Q: The target is a Pseudomonadota protein annotated as RNA signal recognition particle.

Target sequence: MAYIDIFVAPVPSANREQYKKHCEIAAKLFKEYGAQDVVQCWGDDVPEGKVTSFPMAVKLKEGETVSSGWLIWPDKATRDAGMGKMMEDPRMQPDVNPMGFDGQRMIFGGFKNILES

Starting antibody Fv, numbered sequentially along each chain: VH: QVQLVESGGGVVRPGRSLRLSCAASGFTFDFSSMNWVRQAPGKGLEWVAYIFSPTGTKYYRDSVKGRFTISRDDSKNTLYLQMNSLRTEDTAVYYCARSGFKYSKYGLQTYRMGVWGLGTTVTVSS VL: DIVMTQSPLSLSVTPGEPASISCRSSQSLDYLPWLTRLDWYLQKPGHSPQLLIYLASNRDSGVPDRFSGSGSGTEYTLKISRVEAEDVGVYYCMQSYKLPFTFGQGTKLEIK

This is the structural model for those sequences.
Amino acid sequence: MAYIDIFVAPVPSANREQYKKHCEIAAKLFKEYGAQDVVQCWGDDVPEGKVTSFPMAVKLKEGETVSSGWLIWPDKATRDAGMGKMMEDPRMQPDVNPMGFDGQRMIFGGFKNILES
Amino acid sequence: QVQLVESGGGVVRPGRSLRLSCAASGFTFDFSSMNWVRQAPGKGLEWVAYIFSPTGTKYYRDSVKGRFTISRDDSKNTLYLQMNSLRTEDTAVYYCARSGFKYSKYGLQTYRMGVWGLGTTVTVSS
Amino acid sequence: DIVMTQSPLSLSVTPGEPASISCRSSQSLDYLPWLTRLDWYLQKPGHSPQLLIYLASNRDSGVPDRFSGSGSGTEYTLKISRVEAEDVGVYYCMQSYKLPFTFGQGTKLEIK
């Protein structure tokens, strides 16, 4: 029963490389703590929307790009322990692994897998 | 019931060593990150050392680095602080403290020092 | 190192009246939307410290709802809506945003 974390972040377009470096370190740690898969994406065709959209959800500013990604965990228990360890890990401290974006506008959540095809 | 009890404090001369112990009960040690915090007489709290549970990696405040060693023995549910080359400024009550996780309406959240021990007194004087 | 500055350092309050304690950090403690690395502790006379508020605004289990935490960035506040005799002690804020973890100087709360 896979468990999925999904996140969306507004990243200054000029910071793409710094953001990628941040994500590389985070991905190593997520896998170390039991994640099966870590995917990071850079916005390419992201509609602005009328009622809602990815840009609206993260309060995207001029000069920023929407980034998204997901983590696949074998189960919720592994995910909860892994996320707890990530939040404690000194290698994720801001001066050790700078994000390159406004973390206050990131959104994320955990999802149960209900369909695979 | 979750409890932390420190021992091993005492009165020693500068340059000597002490080993503090922190015995844990009511939880398993193997996934809890642990801290040592000290309080000099009449002063505030000062973080000393931290052992990060998943890797066993150890972190120290600069003033004790190279002199103090934090360690743990999961089979005994005990945290240690080996204090070498003690100085008068190391005089304090030493507390151990445990990190943890909680679910909240904001998801899974962590705290650094949710459970504290009773403290053990170290006095370094001539 | 991140410097944590509390004010006032001493506070004398009539029972039943509110109290407010400020904590300022030398840099932002915000990281993710609900991961503001600021905790509050109370040390009652003759006792070890105890956690009151974690991540700026979350009360620990068993902490009365008259205690509340707020703030973001570099400024944080602990409020007690109605001070009781058992609230006497020294209140500390602590940042765990980066190593080394650091505490404020403490605020001693006394009953008038």

A: Every structure and outcome here is a computed prediction, with no experimental confirmation.

Q: VH Ser33 grazes target Glu88, and VH Tyr59 rests on target Pro90. Would VH S33R/Y59K give me a better binder?

A: No, a far worse one is predicted. The variant cannot be placed reliably on the target, so its contacts are unknown. Arginine may crowd a small space, or lysine may be a poor substitute for a ring against proline.

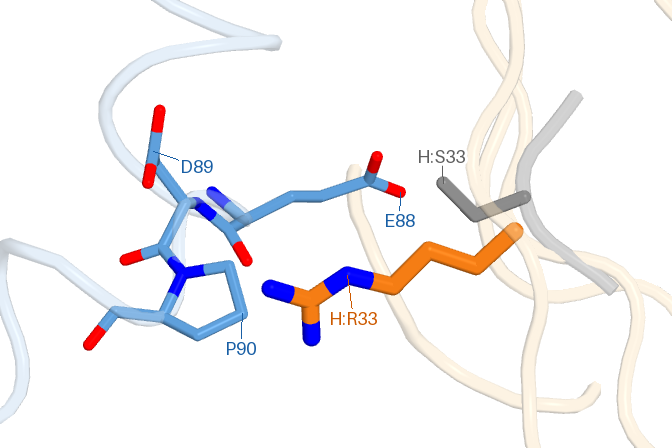
VH S33R overlaid on the starting pose, with the old side chain gray, the new one orange, and target Glu88, Asp89 and Pro90 blue. Here and below, any dashes link polar atoms that lie close in one sampled model; the text follows the consensus of the predictions, so the two can differ.

Q: VH Tyr111 has no stable contact, while VL Leu99 lies against target Pro90 and Gln93, its backbone hydrogen-bonding to the latter. Is VH Y111S/VL L99F an upgrade?

A: Yes, a predicted upgrade, and it becomes the template for further changes. VL Phe99 keeps only the Gln93 packing, but among other shifts, VH Arg112 gains a hydrogen bond to target Gln93, and VL Tyr31 one to the target's Asn97 backbone. The benefit may come from loops resettling, though neither change can be credited alone.

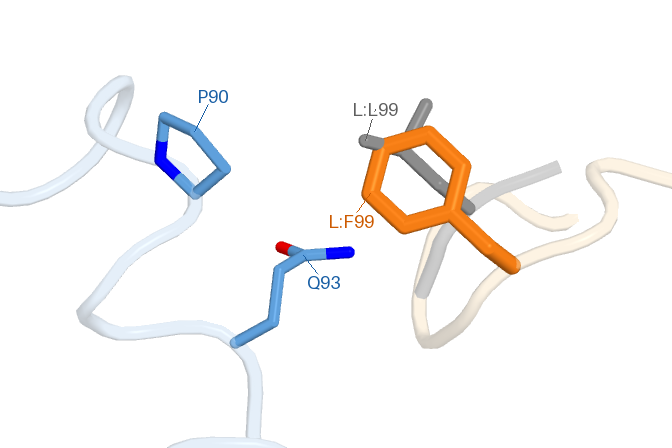
VL L99F with target Pro90 and Gln93.

Q: VL Pro33 skims target Gly103, Gln104 and Met106, and VL Lys98 lies against target Asp95. Is VL P33S/K98I predicted to strengthen or weaken binding?

A: Predicted to strengthen it, so both changes join the template. VL Ser33 packs against target Gln104, and VL Ile98 covers target Pro94 as well as Asp95. VL Tyr31 trades its Asn97 bond for a backbone-to-backbone hydrogen bond with target Gln104. A more pliable loop, added nonpolar contact, or both could be responsible.

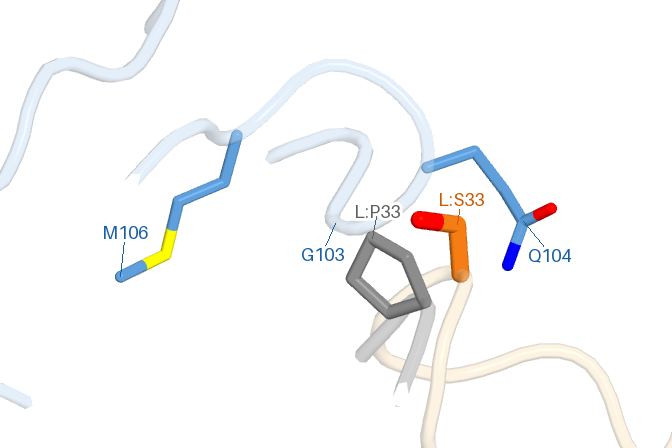
VL P33S with target Gly103, Gln104 and Met106.

Q: VH Phe31 contacts target Ala81 and Lys85, and VL Tyr97 sits on target Pro94. Does VH F31S/VL Y97P compromise recognition?

A: Yes, predicted recognition is severely compromised. VH Ser31 retains only a backbone hydrogen bond to target Lys85, and VL Pro97 makes one to target Gln93. These probably cannot replace the packing of two aromatic rings.

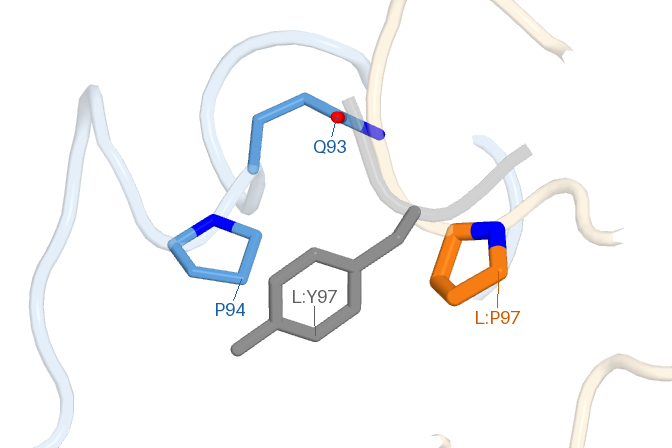
VL Y97P with target Gln93 and Pro94.

Q: The VH Ser53 backbone bonds to target Lys85. VL Tyr31 packs against target Pro94 and Met99 and hydrogen-bonds to Gln104 and the Met92 backbone. Would VH S53K/VL Y31R make a better binder?

A: No, a much worse one is expected. VL Arg31 preserves the other contacts but loses the bonds to target Gln104, and VH Lys53 has no steady partner. The long, charged side chains may disturb backbone alignment in their loops.

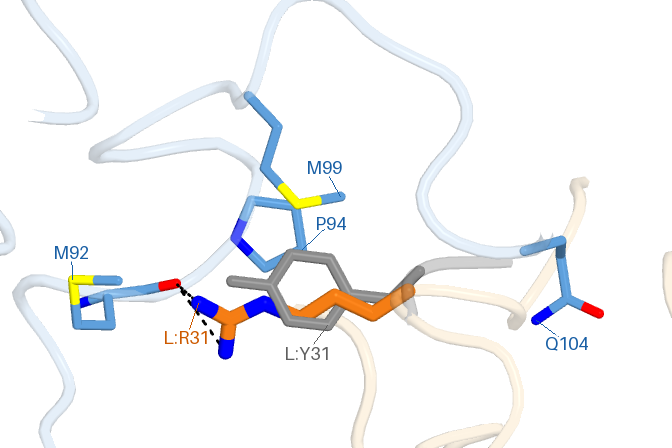
VL Y31R with target Met92, Pro94, Met99 and Gln104.

Q: VH Thr55 just reaches target Arg91, and VL Arg37 hydrogen-bonds to the target's Met87 backbone. Is VH T55V/VL R37H an upgrade over the template?

A: No, it is a predicted downgrade. VH Val55 remains peripheral, VL His37 makes no stable contact, and VL Tyr31 loses its bonds to target Gln104. Histidine is probably too short to replace arginine here, although the valine may also contribute.

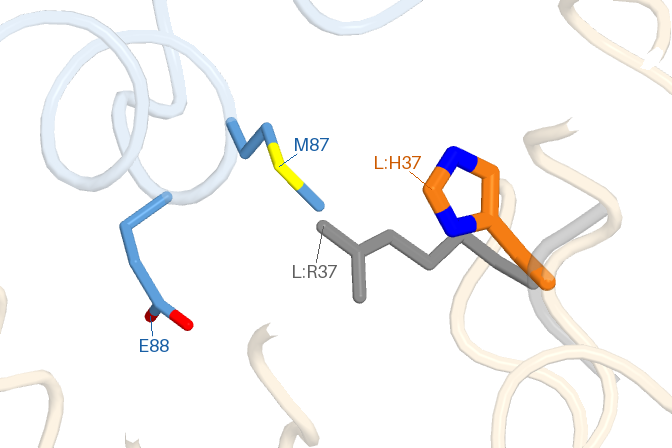
VL R37H with target Met87 and Glu88.

Q: VH Phe31 leans on target Ala81 and Lys85, and VH Arg112 bonds to the target's Glu88 backbone. Should VH F31Y/R112Y strengthen or weaken binding?

A: It is predicted to weaken it. VH Tyr31 holds target Lys85 but not Ala81, VH Tyr112 finds no steady partner, and the bonds from VL Tyr31 to target Gln104 disappear. One plausible cost is losing arginine's flexible reach toward a backbone carbonyl.

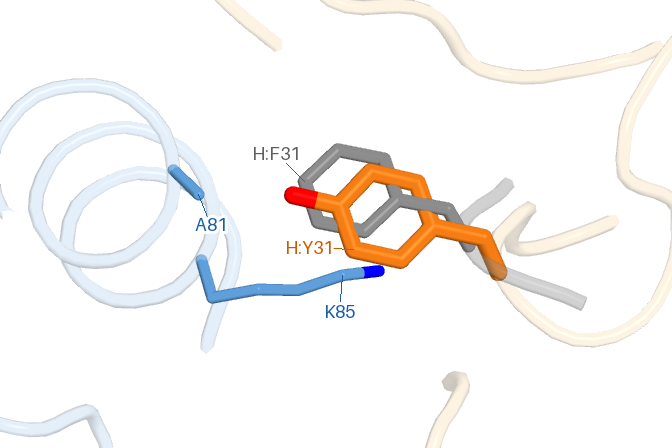
VH F31Y with target Ala81 and Lys85.

Q: VH Tyr50 brushes target Glu88 and Pro90, and VH Arg112 holds the backbone of that glutamate. Does VH Y50K/R112N compromise recognition?

A: Yes, modelled recognition falls sharply. VH Lys50 forms a salt bridge with target Glu88, but VH Asn112 loses the backbone bond, and VL Tyr31 lets go of target Gln104. The new charge pair apparently cannot offset those losses or the cost of shielding lysine from water.

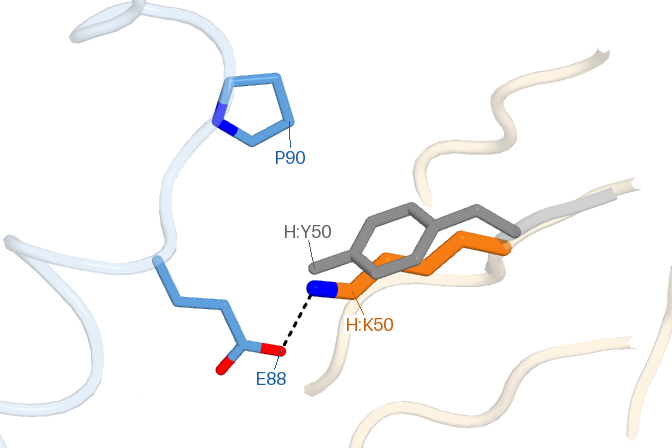
VH Y50K with target Glu88 and Pro90.

Q: VL Leu32 nestles against target Gly103 and Met106, and VL Tyr97 against target Pro94. Would ordering VL L32K/Y97H get me a better binder?

A: No, the prediction is a far worse binder, with no dependable pose from which to read contacts. Putting a charge where leucine meets methionine is a plausible problem, as is shrinking the ring beside proline.

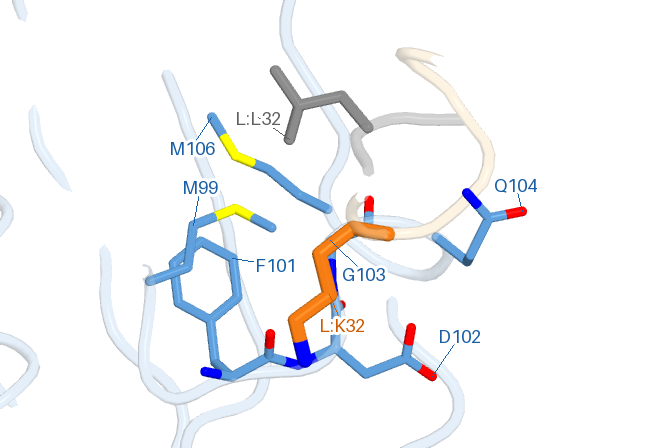
VL L32K overlaid on the template's pose, with target residues including Met99, Gly103, Gln104 and Met106.

Q: VH Pro54 touches target Tyr33, and VL Tyr31 bonds to the target's Met92 backbone alongside its Pro94, Met99 and Gln104 contacts. Is VH P54S/VL Y31H an upgrade?

A: No, a computed downgrade. VH Ser54 loses contact, and VL His31 keeps everything except the bond to target Met92. Histidine probably cannot reach as far as the tyrosine hydroxyl, and the lost proline packing may matter too.

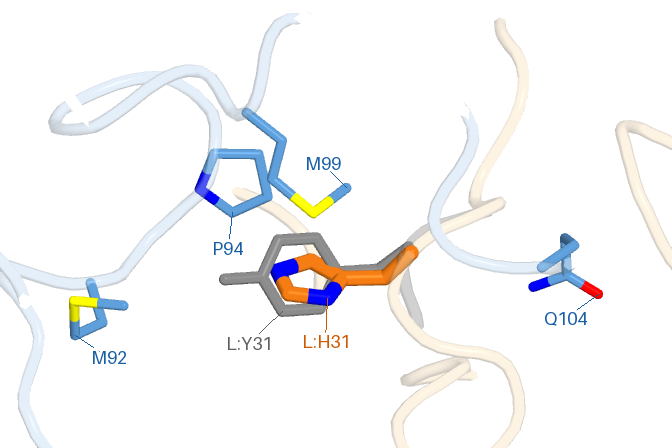
VL Y31H with target Met92, Pro94, Met99 and Gln104.

Q: VH Thr55 has only a glancing contact with target Arg91. Does VH T55A alone strengthen or weaken binding?

A: It is predicted to weaken it greatly. VH Ala55 still grazes the same arginine, so the contacts do not explain the result. Threonine may help shape its own loop.

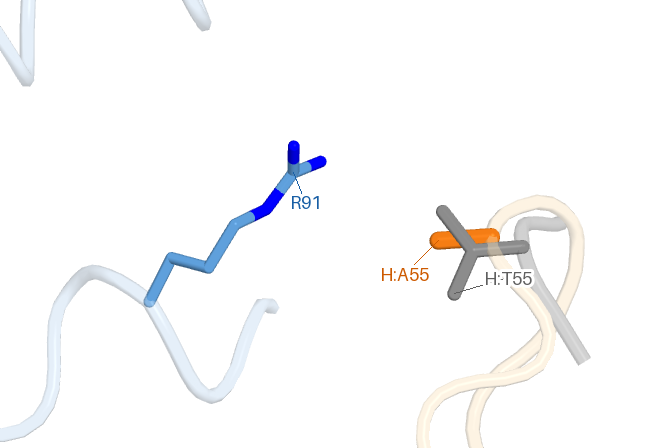
VH T55A with target Arg91.

Q: VH Thr110 lightly touches target Gly84, and VL Ile98 covers target Pro94 and Asp95. Does VH T110A/VL I98K compromise recognition?

A: Yes, recognition is predicted to suffer. VH Ala110 gains packing with target Met87, but the restored VL Lys98 only skims target Gln93 and Asp95, and VL Tyr31 loses its backbone pairing with target Gln104. This fits a preference for isoleucine beside Pro94 without isolating it.

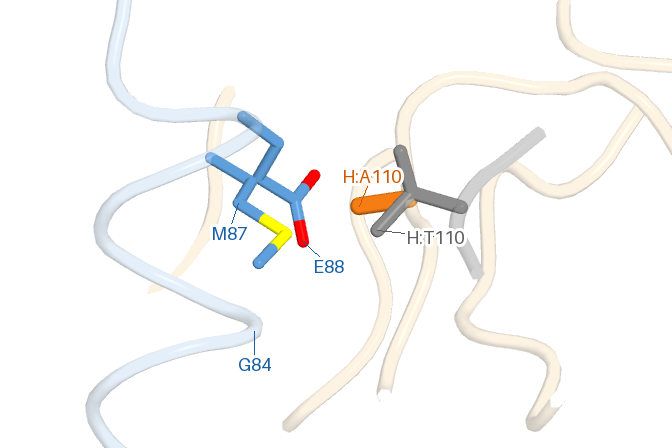
VH T110A with target Gly84, Met87 and Glu88.

Q: VH Ser32 and VH Thr55 make faint contact with target Lys85 and Arg91, respectively. Would VH S32D/T55S give me a better binder?

A: No, a worse one is expected. VH Asp32 forms no salt bridge with the lysine, VH Ser55 stays marginal, and VL Tyr31 loses its backbone pairing with target Gln104. An unpaired charge may be costly, or the loop may need both threonine's hydroxyl and its branching, which valine, alanine and serine each fail to combine.

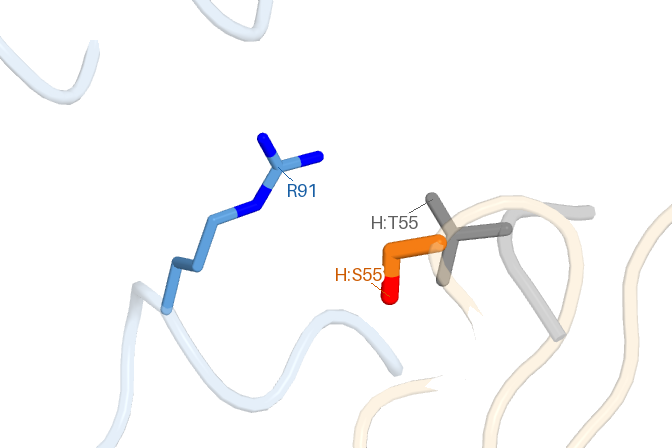
VH T55S with target Arg91.

Q: VL Trp34 lies against target Phe108. Is VL W34N an upgrade?

A: No, it is modelled as a downgrade. VL Asn34 has no lasting contact, and VL Leu35 comes off target Met87, though VL Ser33 gains a backbone bond with target Gly103. A small polar side chain probably cannot cover this hydrophobic patch.

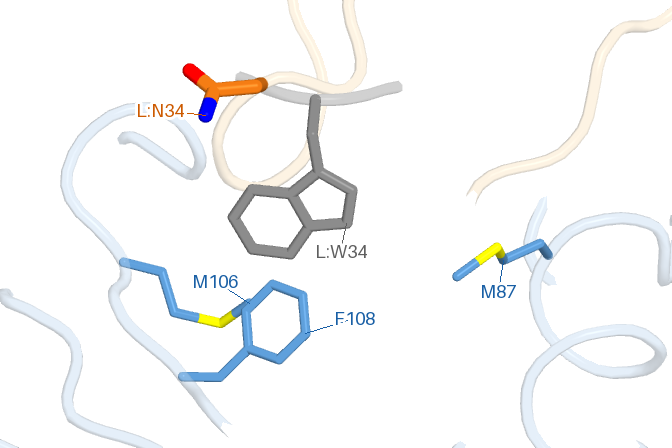
VL W34N with target Met87, Met106 and Phe108.

Q: VH Thr57 makes no consistent contact with the target. Is VH T57S predicted to strengthen or weaken binding?

A: Predicted to strengthen it, and this variant becomes the template. VH Ser57 makes no consistent contact either, so the contacts offer no explanation. Removing the methyl group might let the loop settle more comfortably.

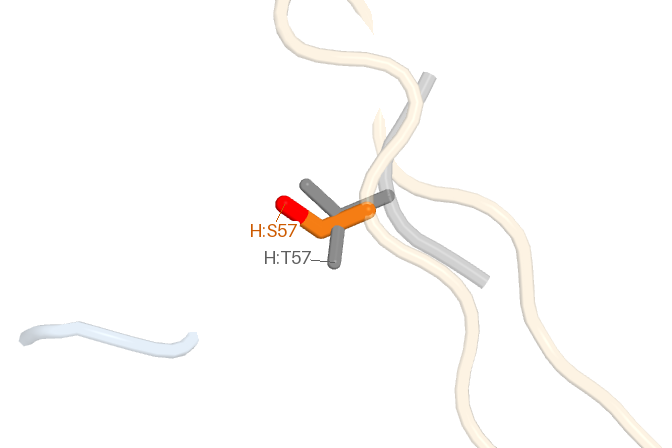
VH T57S, with no target residue near enough to draw.

Q: In this template, VH Ser33 hydrogen-bonds to target Glu88. Does VH S33K compromise recognition?

A: Yes, predicted recognition is badly compromised. VH Lys33 and VL Arg37 both gain salt bridges to target Glu88. However, VH Phe31 and VH Ser53 lose their backbone bonds to target Lys85, and VH Pro54 leaves target Tyr33. A long side chain here probably displaces the neighboring loops, which would also fit the earlier arginine variant.

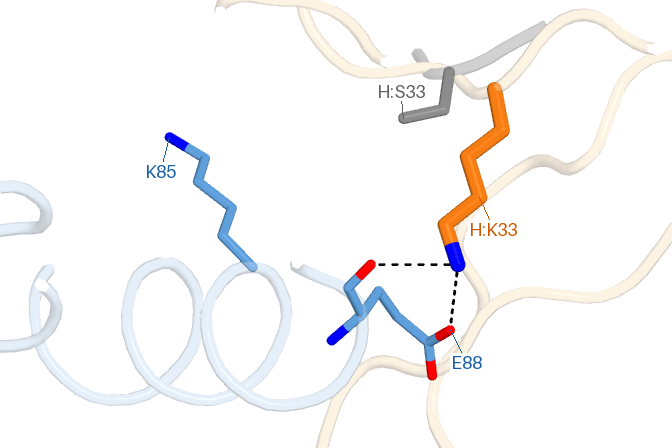
VH S33K with target Lys85 and Glu88.

Q: Which design is best overall?

A: The one carrying VH T57S/Y111S and VL P33S/K98I/L99F. It is predicted to bind far better than the start, with a confidently modelled interface.

Its sequence: VH: QVQLVESGGGVVRPGRSLRLSCAASGFTFDFSSMNWVRQAPGKGLEWVAYIFSPTGSKYYRDSVKGRFTISRDDSKNTLYLQMNSLRTEDTAVYYCARSGFKYSKYGLQTSRMGVWGLGTTVTVSS VL: DIVMTQSPLSLSVTPGEPASISCRSSQSLDYLSWLTRLDWYLQKPGHSPQLLIYLASNRDSGVPDRFSGSGSGTEYTLKISRVEAEDVGVYYCMQSYIFPFTFGQGTKLEIK

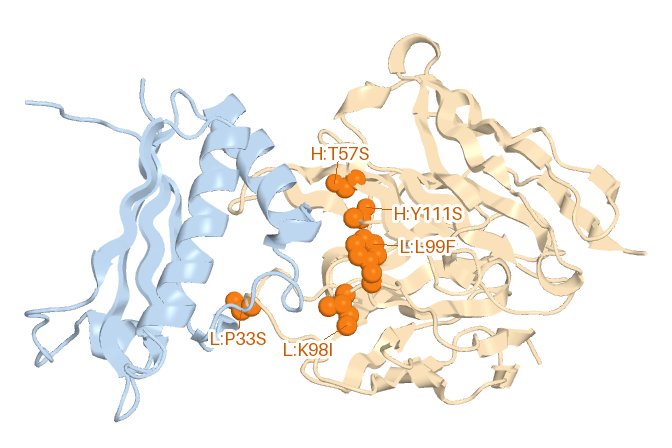
The whole final complex, with the target pale blue, the binder pale orange, and side chains that differ from the start as orange spheres.

Q: What does this target want from a binder?

A: The predictions favor aromatic and nonpolar side chains over its prolines, methionines and neighboring surface. VH Phe52, VH Tyr59 and VL Phe99 gather around target Pro90 in the final model, while VL Tyr31, VL Tyr97 and VL Ile98 cover target Pro94. VL Leu32, VL Trp34 and VL Leu35 meet the target patch of Met87, Met106 and Phe108, and VH Phe31 lies along target Lys85.

They also favor donors long enough to reach the target's backbone: VL Arg37 to Met87, VH Arg112 to Glu88, and VL Tyr31 to Met92. The target's Glu88 side chain seems best served by neutral hydrogen bonds from a small VH Ser33 and from VH Tyr50. At the margin, threonine is preferred at VH 55 and serine at VH 57, for reasons the contacts do not reveal.

The predictions argue against trimming contacting rings, putting charges into nonpolar sites, and adding salt bridges to target Glu88 at the expense of backbone bonds to target Lys85 or Gln104. Because most changes come in pairs, the clearest single-position evidence is at VH 33, VH 55, VH 57 and VL 34.